# Antibody substitutions against an HxlR-type protein

The target is a protein containing an HxlR-type helix-turn-helix domain.

Target sequence: MPAWVEGKLYFYADSPPRRLMELFSGKWSTMVLHALYHWPDERARTGELQRSLQGISKKMLFQTLKELELRGLIIRHVYDVIPPKVDYRLTPLGRTFAEPIEQMYQWGLENQAALDEMETCYQAASS

Starting antibody Fv: VH: EVKLHQSGAELVNPGASVKISCKAPGYNIILFKLEWVKQRPGHGLEWIGEINNLTGYINYNEKFKDKATFTADTSSNTAYMQLSSLTSDDSAVYYCAKNHFPYWGQGTTVTVSS VL: DIELTQSPSSMYASLGERVTITCKASQDVEGFLNWFQQKPGKSPKTLIYHATKLKDGVPSRFSGSGSGQDYSLIISSLEFEDMGIYYCLQDDSRPYTFGGGTKLELK

This is the structural model for those sequences.
């Protein structure tokens, strides 16, 4: 929780809301979780994810998948076939982390005018 | 905590259809993935299927593919399951639940008169 | 379809007793196994998800264990409010399937 110390306001790095925000600070982490949450059976092959997430490089996708796997949010499954097939599926823990992402997605759908205004401001300032 | 609220009990004639509603007050239903479940005495619990209201993807249990139809209405913020061509075997309690069942609706009893 | 076989189908137990209910899947469900409690006239209530994880608000006397095909729900010390029917569910593969239930009654 934020606190006042000697007339200054402090926000602490170990607070639960901040830990959540920092988990989602990776460029692609929320997008991969969002895609898997909505994928049929909550699982997808690496190539399917790459083609679906426009703009992601193969390197960034593998890095993001590895980070999410290490945090227990997705499971990597290797099929015993030739050539080997690999897919990723959302874990129950990953499902719980999808909830705040879906709330953000809902806000985005309901607030397109605000997002358009934000982009207009950015473009004007950057030119 | 999500609370799912279903429409009330139905008494219907054989051959008719019934439409059961499911709401999640305080939440946008378009972001919900919903499961539908049937419960009859002596037959336990049966998964009817699921709907992803955002993508429109529906996975019906093959046993219910010709019986149940899932829809959602974003303007009324309500999800529905319609049961068609009702028979006595369709008399049951029907539940909606959030995907993977962390929260269940209160149930809707459907009674098909003989 | 994946079949879930619950054992026992019904049982009597005394207050304070340790109760174990089992669920055997016809194939490996990779820990995607959930437990529910249902009281008469009520909807099911989630107790355990992903084999071992306790849902928020569920008393700590409930626990789950198992992997692969073999799973258990454990009530460490039975309380009067624990009477009801217990179901397992696999959410590994569609169609999702439920066990036949275990009715738990006071001895």
């Amino acid at each position: 929780m934020p606190a006042w110390v000697e007339g200054k306001l402090y926000f602490y790095a170990d607070s639960p809301p901040r830990r959540l925000m920092e988990l989602f600070s990776g460029k692609w982490s929320t997008m991969v979780l969002h895609a898997l949450y909505h994928w049929p059976d909550e699982r997808a092959r690496t190539g399917e994810l790459q083609r679906s997430l426009q703009g992601i490089s193969k390197k960034m996708l593998f890095q993001t998948l590895k980070e999410l796997e290490l945090r227990g949010l997705i499971i990597r499954h290797v099929y015993d076939v030739i050539p080997p097939k690999v897919d990723y599926r959302l874990t129950p823990l990953g499902r719980t982390f999808a909830e705040p992402i879906e709330q953000m997605y809902q806000w985005g759908l309901e607030n397109q005018a605000a997002l358009d205004e934000m982009e207009t401001c950015y473009q004007a300032a950057s030119s | 905590e999500v609370k799912l609220h279903q429409s009330g009990a139905e008494l219907v004639n054989p051959g008719a259809s019934v439409k059961i509603s499911c709401k999640a007050p305080g939440y946008n239903i378009i972001l919900f993935k919903l499961e539908w479940v049937k419960q009859r005495p002596g037959h336990g619990l049966e998964w009817i299927g699921e709907i992803n209201n955002l993508t429109g993807y529906i996975n019906y249990n093959e046993k219910f593919k010709d019986k149940a139809t899932f829809t959602a209405d974003t303007s009324s913020n309500t999800a529905y399951m319609q049961l068609s061509s009702l028979t006595s075997d369709d008399s049951a309690v029907y539940y909606c639940a959030k995907n993977h069942f962390p929260y269940w609706g209160q149930g809707t009893t459907v009674t098909v008169s003989s | 379809d994946i079949e879930l076989t619950q054992s026992p189908s019904s049982m009597y137990a005394s207050l304070g007793e340790r109760v174990t209910i089992t669920c055997k899947a016809s194939q490996d469900v990779e820990g995607f196994l959930n437990w529910f409690q249902q009281k008469p006239g009520k909807s099911p209530k989630t107790l355990i998800y992903h084999a071992t994880k306790l849902k928020d608000g569920v008393p700590s006397r409930f626990s789950g264990s198992g992997s692969g095909q073999d799973y258990s729900l454990i009530i460490s010390s039975l309380e009067f409010e624990d009477m009801g029917i217990y179901y397992c569910l696999q959410d590994d593969s569609r169609p999702y399937t439920f066990g036949g239930g275990t009715k738990l009654e006071l001895k």

The site spans helical residues (Y37, H38, P92, R95, E99, Y105, Q106), an acidic loop (P40, D41, E42) and R89 on a strand. Antibody residues carry H: or L: for heavy or light chain, numbered sequentially along each; unprefixed residues are the target's. All structures and binding effects here are computed, not measured.

Each trial is compared with the baseline, the best design so far.

Trial 1. Up, down or flat: how does H:N28D/H:Y57K/L:Y49V/L:D92E affect binding? H:N28 rests against Q106, H:Y57 against P40, and L:D92 forms a salt bridge with R89; framework residue L:Y49 has no consistent contact. Result: Sharply down, by prediction. The variant has no reliable binding arrangement, so its contacts are unknown. Lysine may be a poor replacement for a ring stacked on proline.

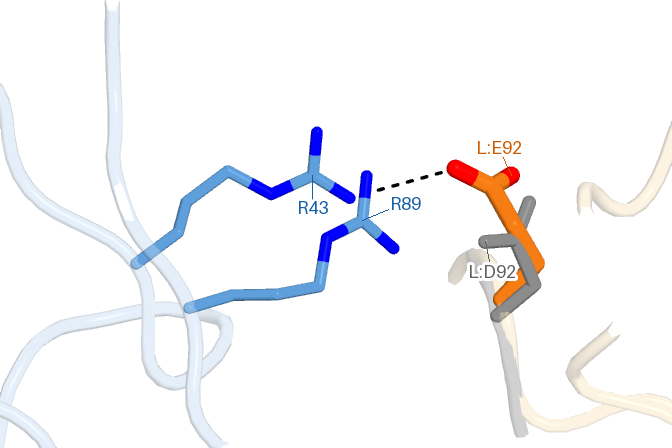
L:D92E near R43 and R89, with the old side chain gray, the new one orange and target residues blue. Dashes in these pictures mark polar contacts in a single prediction; a bond that most other predictions lack is treated as absent in the text.

Trial 2. Which way does affinity move with H:L31M/H:Y57R/L:E30D/L:Y49S? H:L31 sits against Y105 and Q106, H:Y57 covers P40, L:E30 grazes R89, and L:Y49 lacks a regular partner. Result: Steeply downward in the prediction. Again no dependable complex emerges. Both trials so far put a positive charge at H:57 and shrink L:49, making either a suspect.

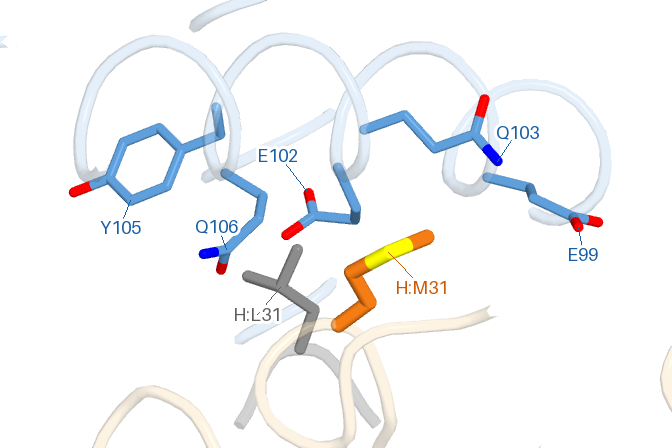
H:L31M beside E99, E102, Q103, Y105 and Q106.

Trial 3. Which direction does binding move with H:K33R/L:F32I? H:K33, in CDR-H1, lies along Y37, hydrogen-bonds to its backbone and pairs with E42. L:F32, in CDR-L1, leans on R89 and P92. Result: Far downward, as modelled. The docking is uncertain. Arginine keeps the charge but may not fit lysine's niche, while isoleucine gives up a flat aromatic face.

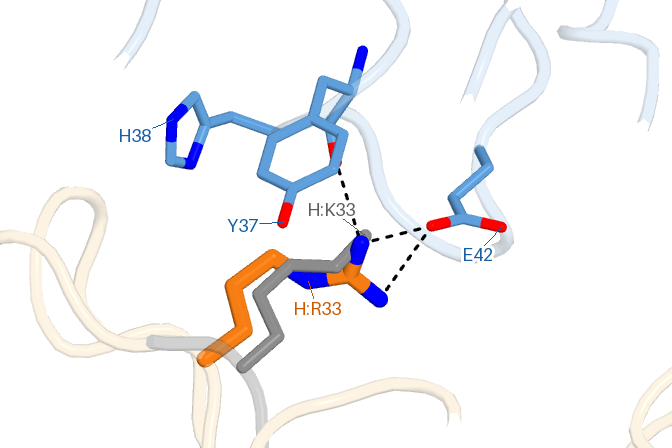
H:K33R with Y37, H38 and E42.

Trial 4. Would H:N52Y/L:E30L mature affinity? H:N52, in CDR-H2, hydrogen-bonds to H38's side chain and backbone; L:E30 only brushes R89. Result: No, predicted affinity stays about flat. H:Y52 presses against H38 and W39 and bonds to D41's backbone, plausibly replacing what asparagine supplied. L:L30 remains peripheral, and neither substitution is kept.

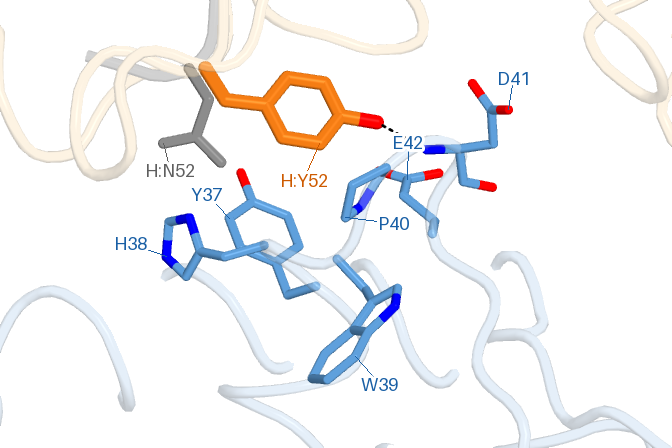
H:N52Y alongside Y37, H38, W39, P40, D41 and E42.

Trial 5. Does H:N28D/H:T55V/H:K98R/L:F32K give the target a stronger partner? H:N28 meets Q106, H:T55 skims H38, H:K98 pairs with E99, and L:F32 lies against R89 and P92. Result: No, a much weaker one is predicted. The antibody cannot be placed reliably. One possible cause is that lysine at L:32 brings positive charge toward R89.

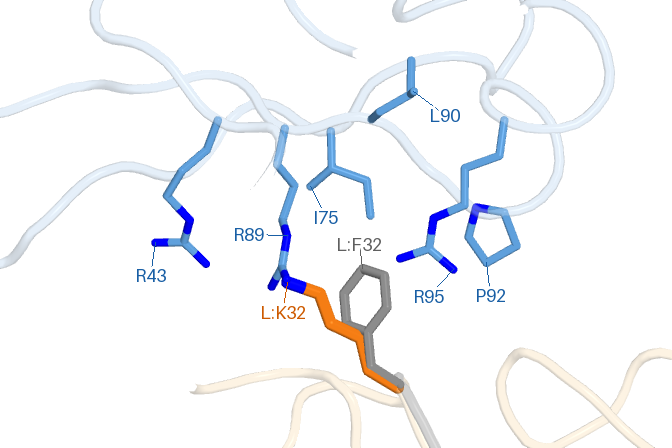
L:F32K, overlaid on the baseline's pose, near R89, P92 and R95.

Trial 6. Would ordering H:L31I/H:T55K get me a better binder? H:L31 nestles against Y105 and Q106, while H:T55 hardly reaches H38. Result: No, the expected binder is far worse. There is no trustworthy complex to inspect. Isoleucine's branching next to the backbone may spoil the fit, or lysine may be unwelcome beside the histidine.

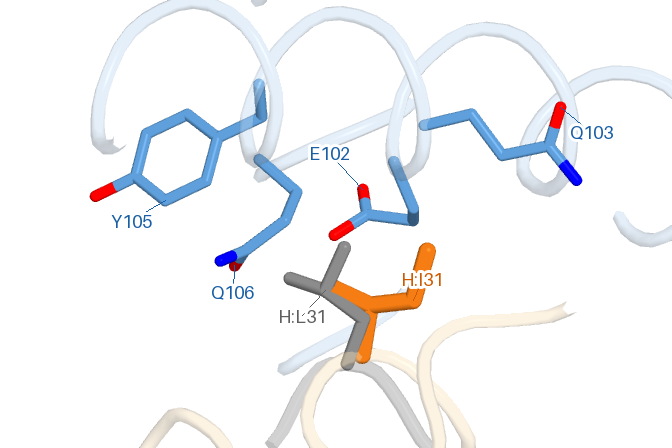
H:L31I next to E102, Q103, Y105 and Q106.

Trial 7. Up, down or flat for H:Y27D/H:L54I/H:T55L/L:R94Y? H:Y27 grazes Q103, H:L54 contacts H38 and Y105, H:T55 brushes H38, and L:R94 forms a salt bridge with D41. Result: Down by a wide predicted margin. No clear binding mode appears. Tyrosine cannot reproduce the charge pair with D41, though any of the substitutions could contribute.

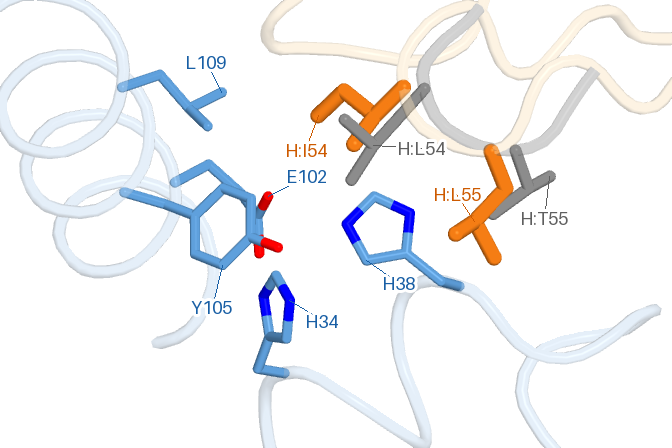
H:L54I/H:T55L near H34, H38, E102, Y105 and L109.

Trial 8. Where does affinity go with H:L31I/H:N52A/H:L54I/L:F32W? The two leucines share Y105, H:N52 bonds to H38, and L:F32 rests on R89 and P92. Result: Downward, by computation. The placement is again unreliable. Alanine offers neither side-chain hydrogen bonds nor tyrosine's compensating bulk, and tryptophan may crowd its neighbors.

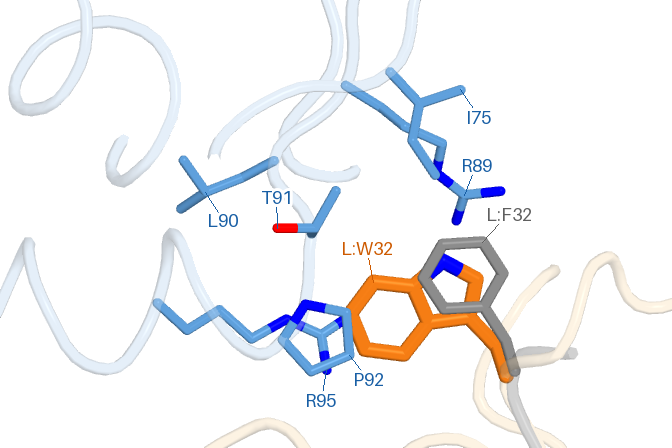
L:F32W, superimposed on the baseline's pose, among I75, R89, P92 and R95.

Trial 9. Which way does binding move with H:N52V/H:L54E/H:H100E/L:D91H? H:N52 and H:L54 engage H38. In the CDR3 loops, H:H100 hydrogen-bonds to E42 and R95, and L:D91 pairs with R95. Result: Strongly downward in the model. No convincing complex forms. Glutamate at H:100 might suit R95 but repel E42, and R95 also loses its aspartate partner.

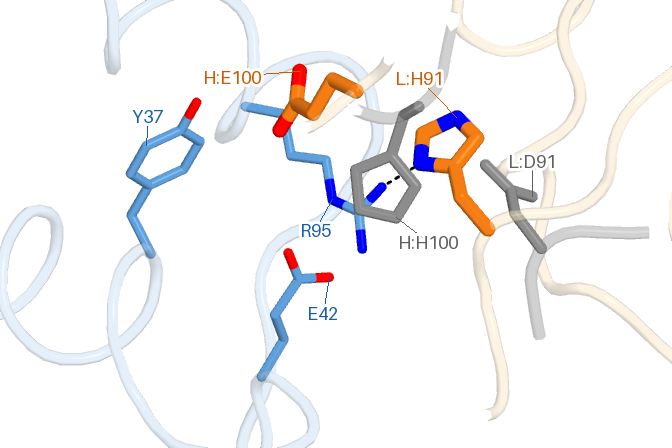
H:H100E/L:D91H with Y37, E42 and R95.

Trial 10. Is H:L54Q/H:K98R/H:N99T/L:R94P an affinity-maturing change? H:L54 touches H38 and Y105, H:K98 pairs with E99, H:N99 skims Y37 and E42, and L:R94 pairs with D41. Result: No, it erodes predicted affinity. H:Q54 gains a hydrogen bond to H38 but leaves Y105, H:R98 keeps the E99 bridge, and H:T99 settles against Y37. L:P94 touches D41 without a salt bridge, a likely cost.

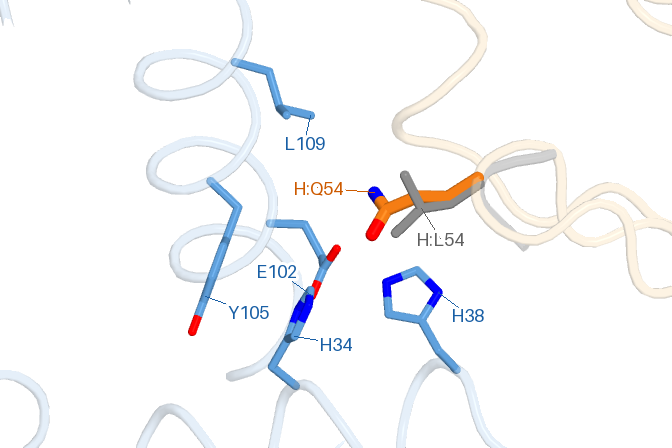
H:L54Q amid H34, H38, E102, Y105 and L109.

Trial 11. Does the target get a stronger partner in H:Y57W/H:N99T? H:Y57 lies on P40, and H:N99 has only glancing contact with Y37 and E42. Result: No, a roughly equivalent one by prediction. Tryptophan still covers P40, suggesting either ring serves, and threonine again meets Y37. That hints that trial 10's decline came from its other substitutions. The baseline stands.

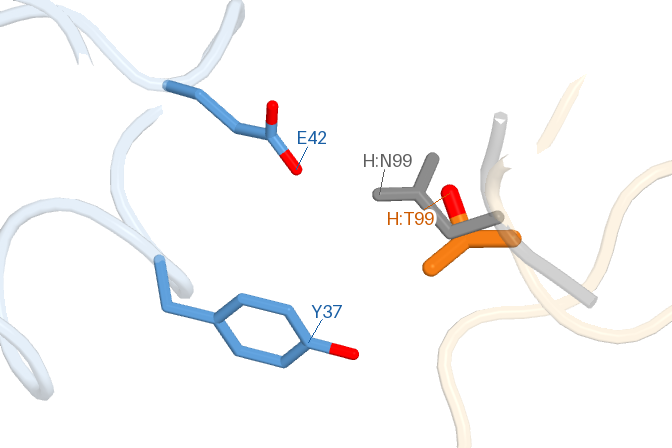
H:N99T beside Y37 and E42.

Trial 12. Would I get a better binder by ordering H:Y27F/H:T55D? H:Y27 just reaches Q103, and H:T55 just reaches H38. Result: No, a far worse one is expected. The binding arrangement becomes uncertain, which such faint starting contacts do not explain. The missing hydroxyl groups might matter for loop shape.

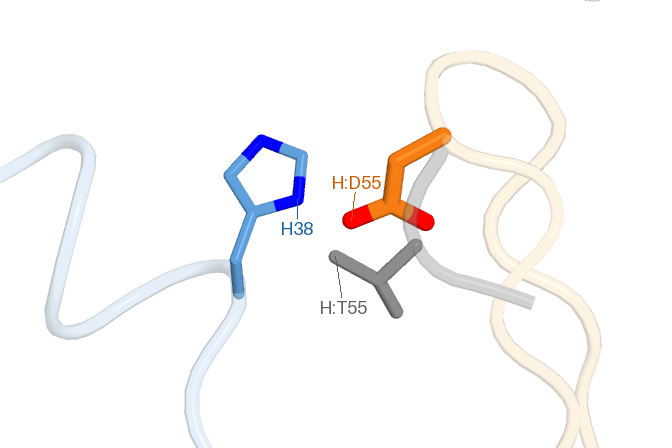
H:T55D next to H38.

Trial 13. Up, down or flat: what does H:P102L/L:G31L do to binding? Neither H:P102, in CDR-H3, nor L:G31, in CDR-L1, touches the target consistently. Result: Up, by prediction, and both substitutions enter the baseline. H:L102 stays off the target and L:L31 only grazes P92. Elsewhere, H:N28's backbone bonds to Q106, H:F32 meets E102 and H:N52 nestles against H38, while H:H100 loses its E42 packing and R95 hydrogen bond. Replacing proline and glycine changes backbone preferences, so the gain may come from reseated loops.

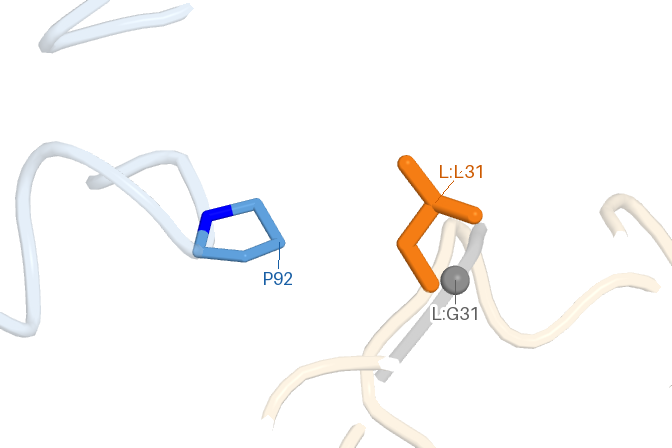
L:G31L near P92, with the previous binder overlaid on the variant's pose.

Trial 14. Which direction does affinity take with H:N52D/H:L54Y/L:L33F/L:D91S? In this baseline, H:N52 and H:L54 both engage H38, L:L33 makes no regular contact, and L:D91 holds R95 by a salt bridge and a backbone hydrogen bond. Result: Upward, as modelled, and all four are carried forward. H:Y54 spans H34 and H38 and hydrogen-bonds to H34. H:D52 keeps a bond to H38's side chain, L:S91 swaps the salt bridge for a hydrogen bond, and L:F33 stays off the target. H:T55 now rests on H38 and H:K33 adds a backbone bond to Y37, although H:K98 releases E102 and H:Y103 releases E99. Fuller coverage of the histidines is a plausible explanation, but no substitution is tested alone.

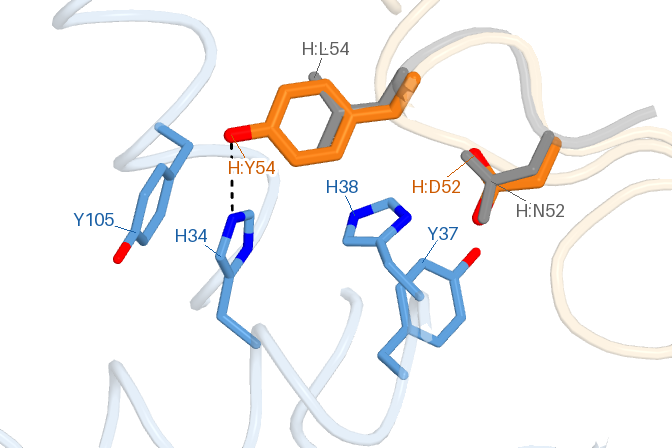
H:L54Y/H:N52D with H34, Y37, H38 and Y105.

Trial 15. Which way does binding go with L:F32M/L:K53R? L:F32 now contacts R89, T91, P92 and R95, while L:K53, in CDR-L2, has no steady partner. Result: Far downward in the prediction. Methionine keeps the other contacts but misses R95, which also loses the hydrogen bond H:H100 had regained. L:R53 merely brushes L93. A flexible side chain probably supports R95 less well than a ring.

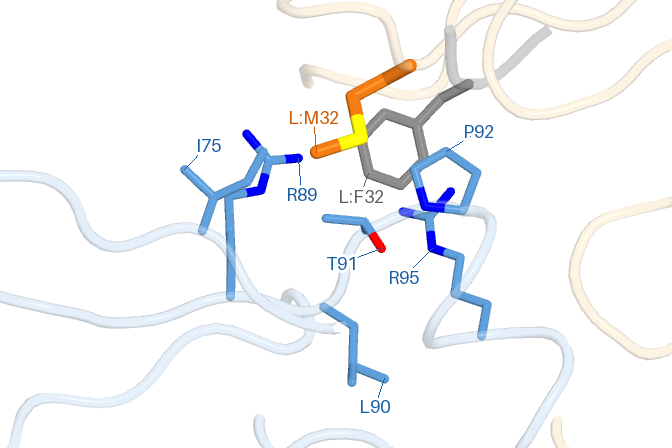
L:F32M among R89, T91, P92 and R95.

Trial 16. Would H:T55N/L:L31V/L:F32I/L:S91E count as affinity maturation? H:T55 rests on H38, L:L31 grazes P92, L:F32 stretches from R89 to R95, and L:S91 hydrogen-bonds to R95. Result: No, computed affinity erodes badly. H:N55 bonds to H38's backbone, L:V31 still grazes P92, and L:E91 forms a salt bridge with R95. H:Y103 replaces H:N99 in bonding to E99. But L:I32 reaches only P92, and the new polar contacts apparently cannot offset that lost packing.

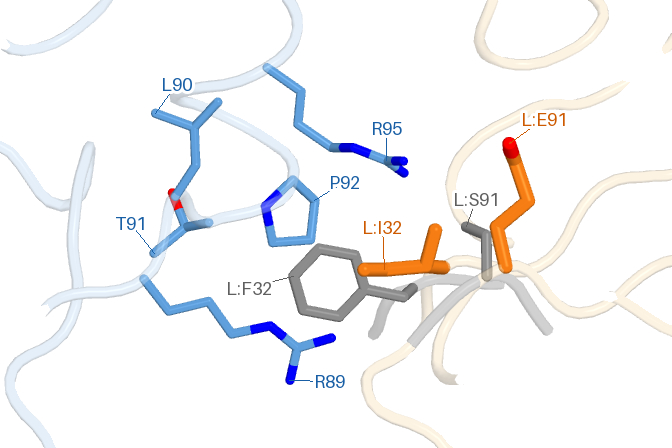
L:F32I/L:S91E near R89, T91, P92 and R95.

Trial 17. Is L:L31P/L:R94Y a stronger partner for the target? L:L31 skims P92; L:R94 pairs with D41 while sitting near the like-charged R95. Result: No, a far weaker one, by prediction. Tyrosine removes that repulsion but scarcely reaches D41, and H:H100 loses its bond to R95. L:P31 brushes I75 and P92. The broken salt bridge is a likely cause, though proline could also distort CDR-L1.

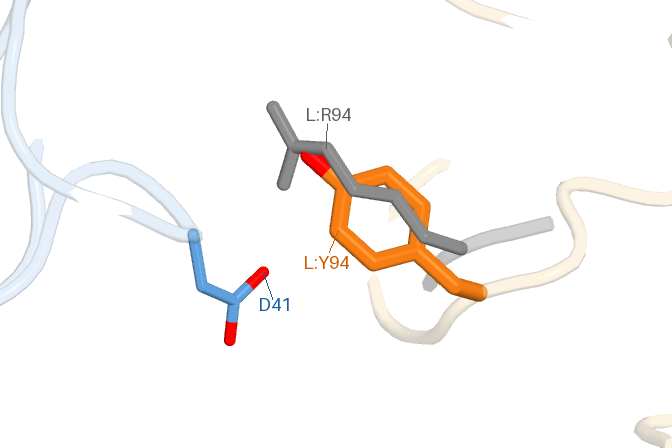
L:R94Y beside D41.

The best design comes from trial 14 and carries H:N52D/H:L54Y/H:P102L/L:G31L/L:L33F/L:D91S. It is predicted to bind far better than the start, with moderate confidence in its interface.

Final sequence: VH: EVKLHQSGAELVNPGASVKISCKAPGYNIILFKLEWVKQRPGHGLEWIGEIDNYTGYINYNEKFKDKATFTADTSSNTAYMQLSSLTSDDSAVYYCAKNHFLYWGQGTTVTVSS VL: DIELTQSPSSMYASLGERVTITCKASQDVELFFNWFQQKPGKSPKTLIYHATKLKDGVPSRFSGSGSGQDYSLIISSLEFEDMGIYYCLQSDSRPYTFGGGTKLELK

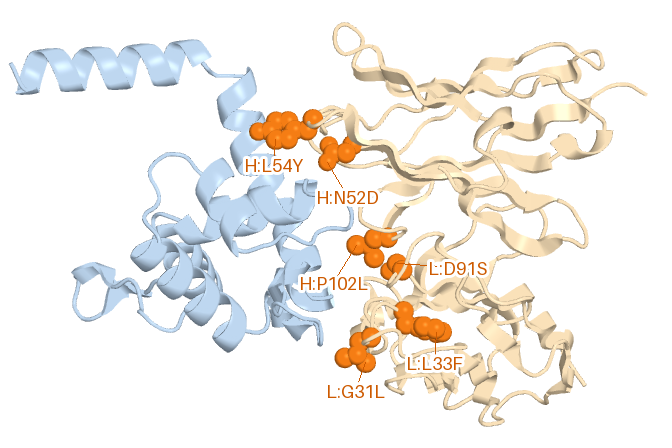
The final complex, with the target pale blue, the binder pale orange and side chains changed from the start as orange spheres.

What does this target want? The predictions favor positive partners for its acids: H:K33 for E42, H:K98 for E99 and L:R94 for D41. R89 pairs with L:D92, whereas R95 does well with hydrogen bonds from L:S91 and H:H100.

The modelled interface also favors rings: phenylalanine at L:32 across R89, P92 and R95, tyrosine or tryptophan at H:57 over P40, and tyrosine at H:54 against H34 and H38, with H:D52 alongside. H:L31 supplies hydrophobic packing on Y105, Q106 and L109, and leucines at H:102 and L:31 may help indirectly.

Since substitutions always come in groups, the cautions are inferences. The predictions argue against replacing L:F32, H:L31 or H:T55, removing the charge at L:94, and assuming that a conservative swap or an extra salt bridge will help.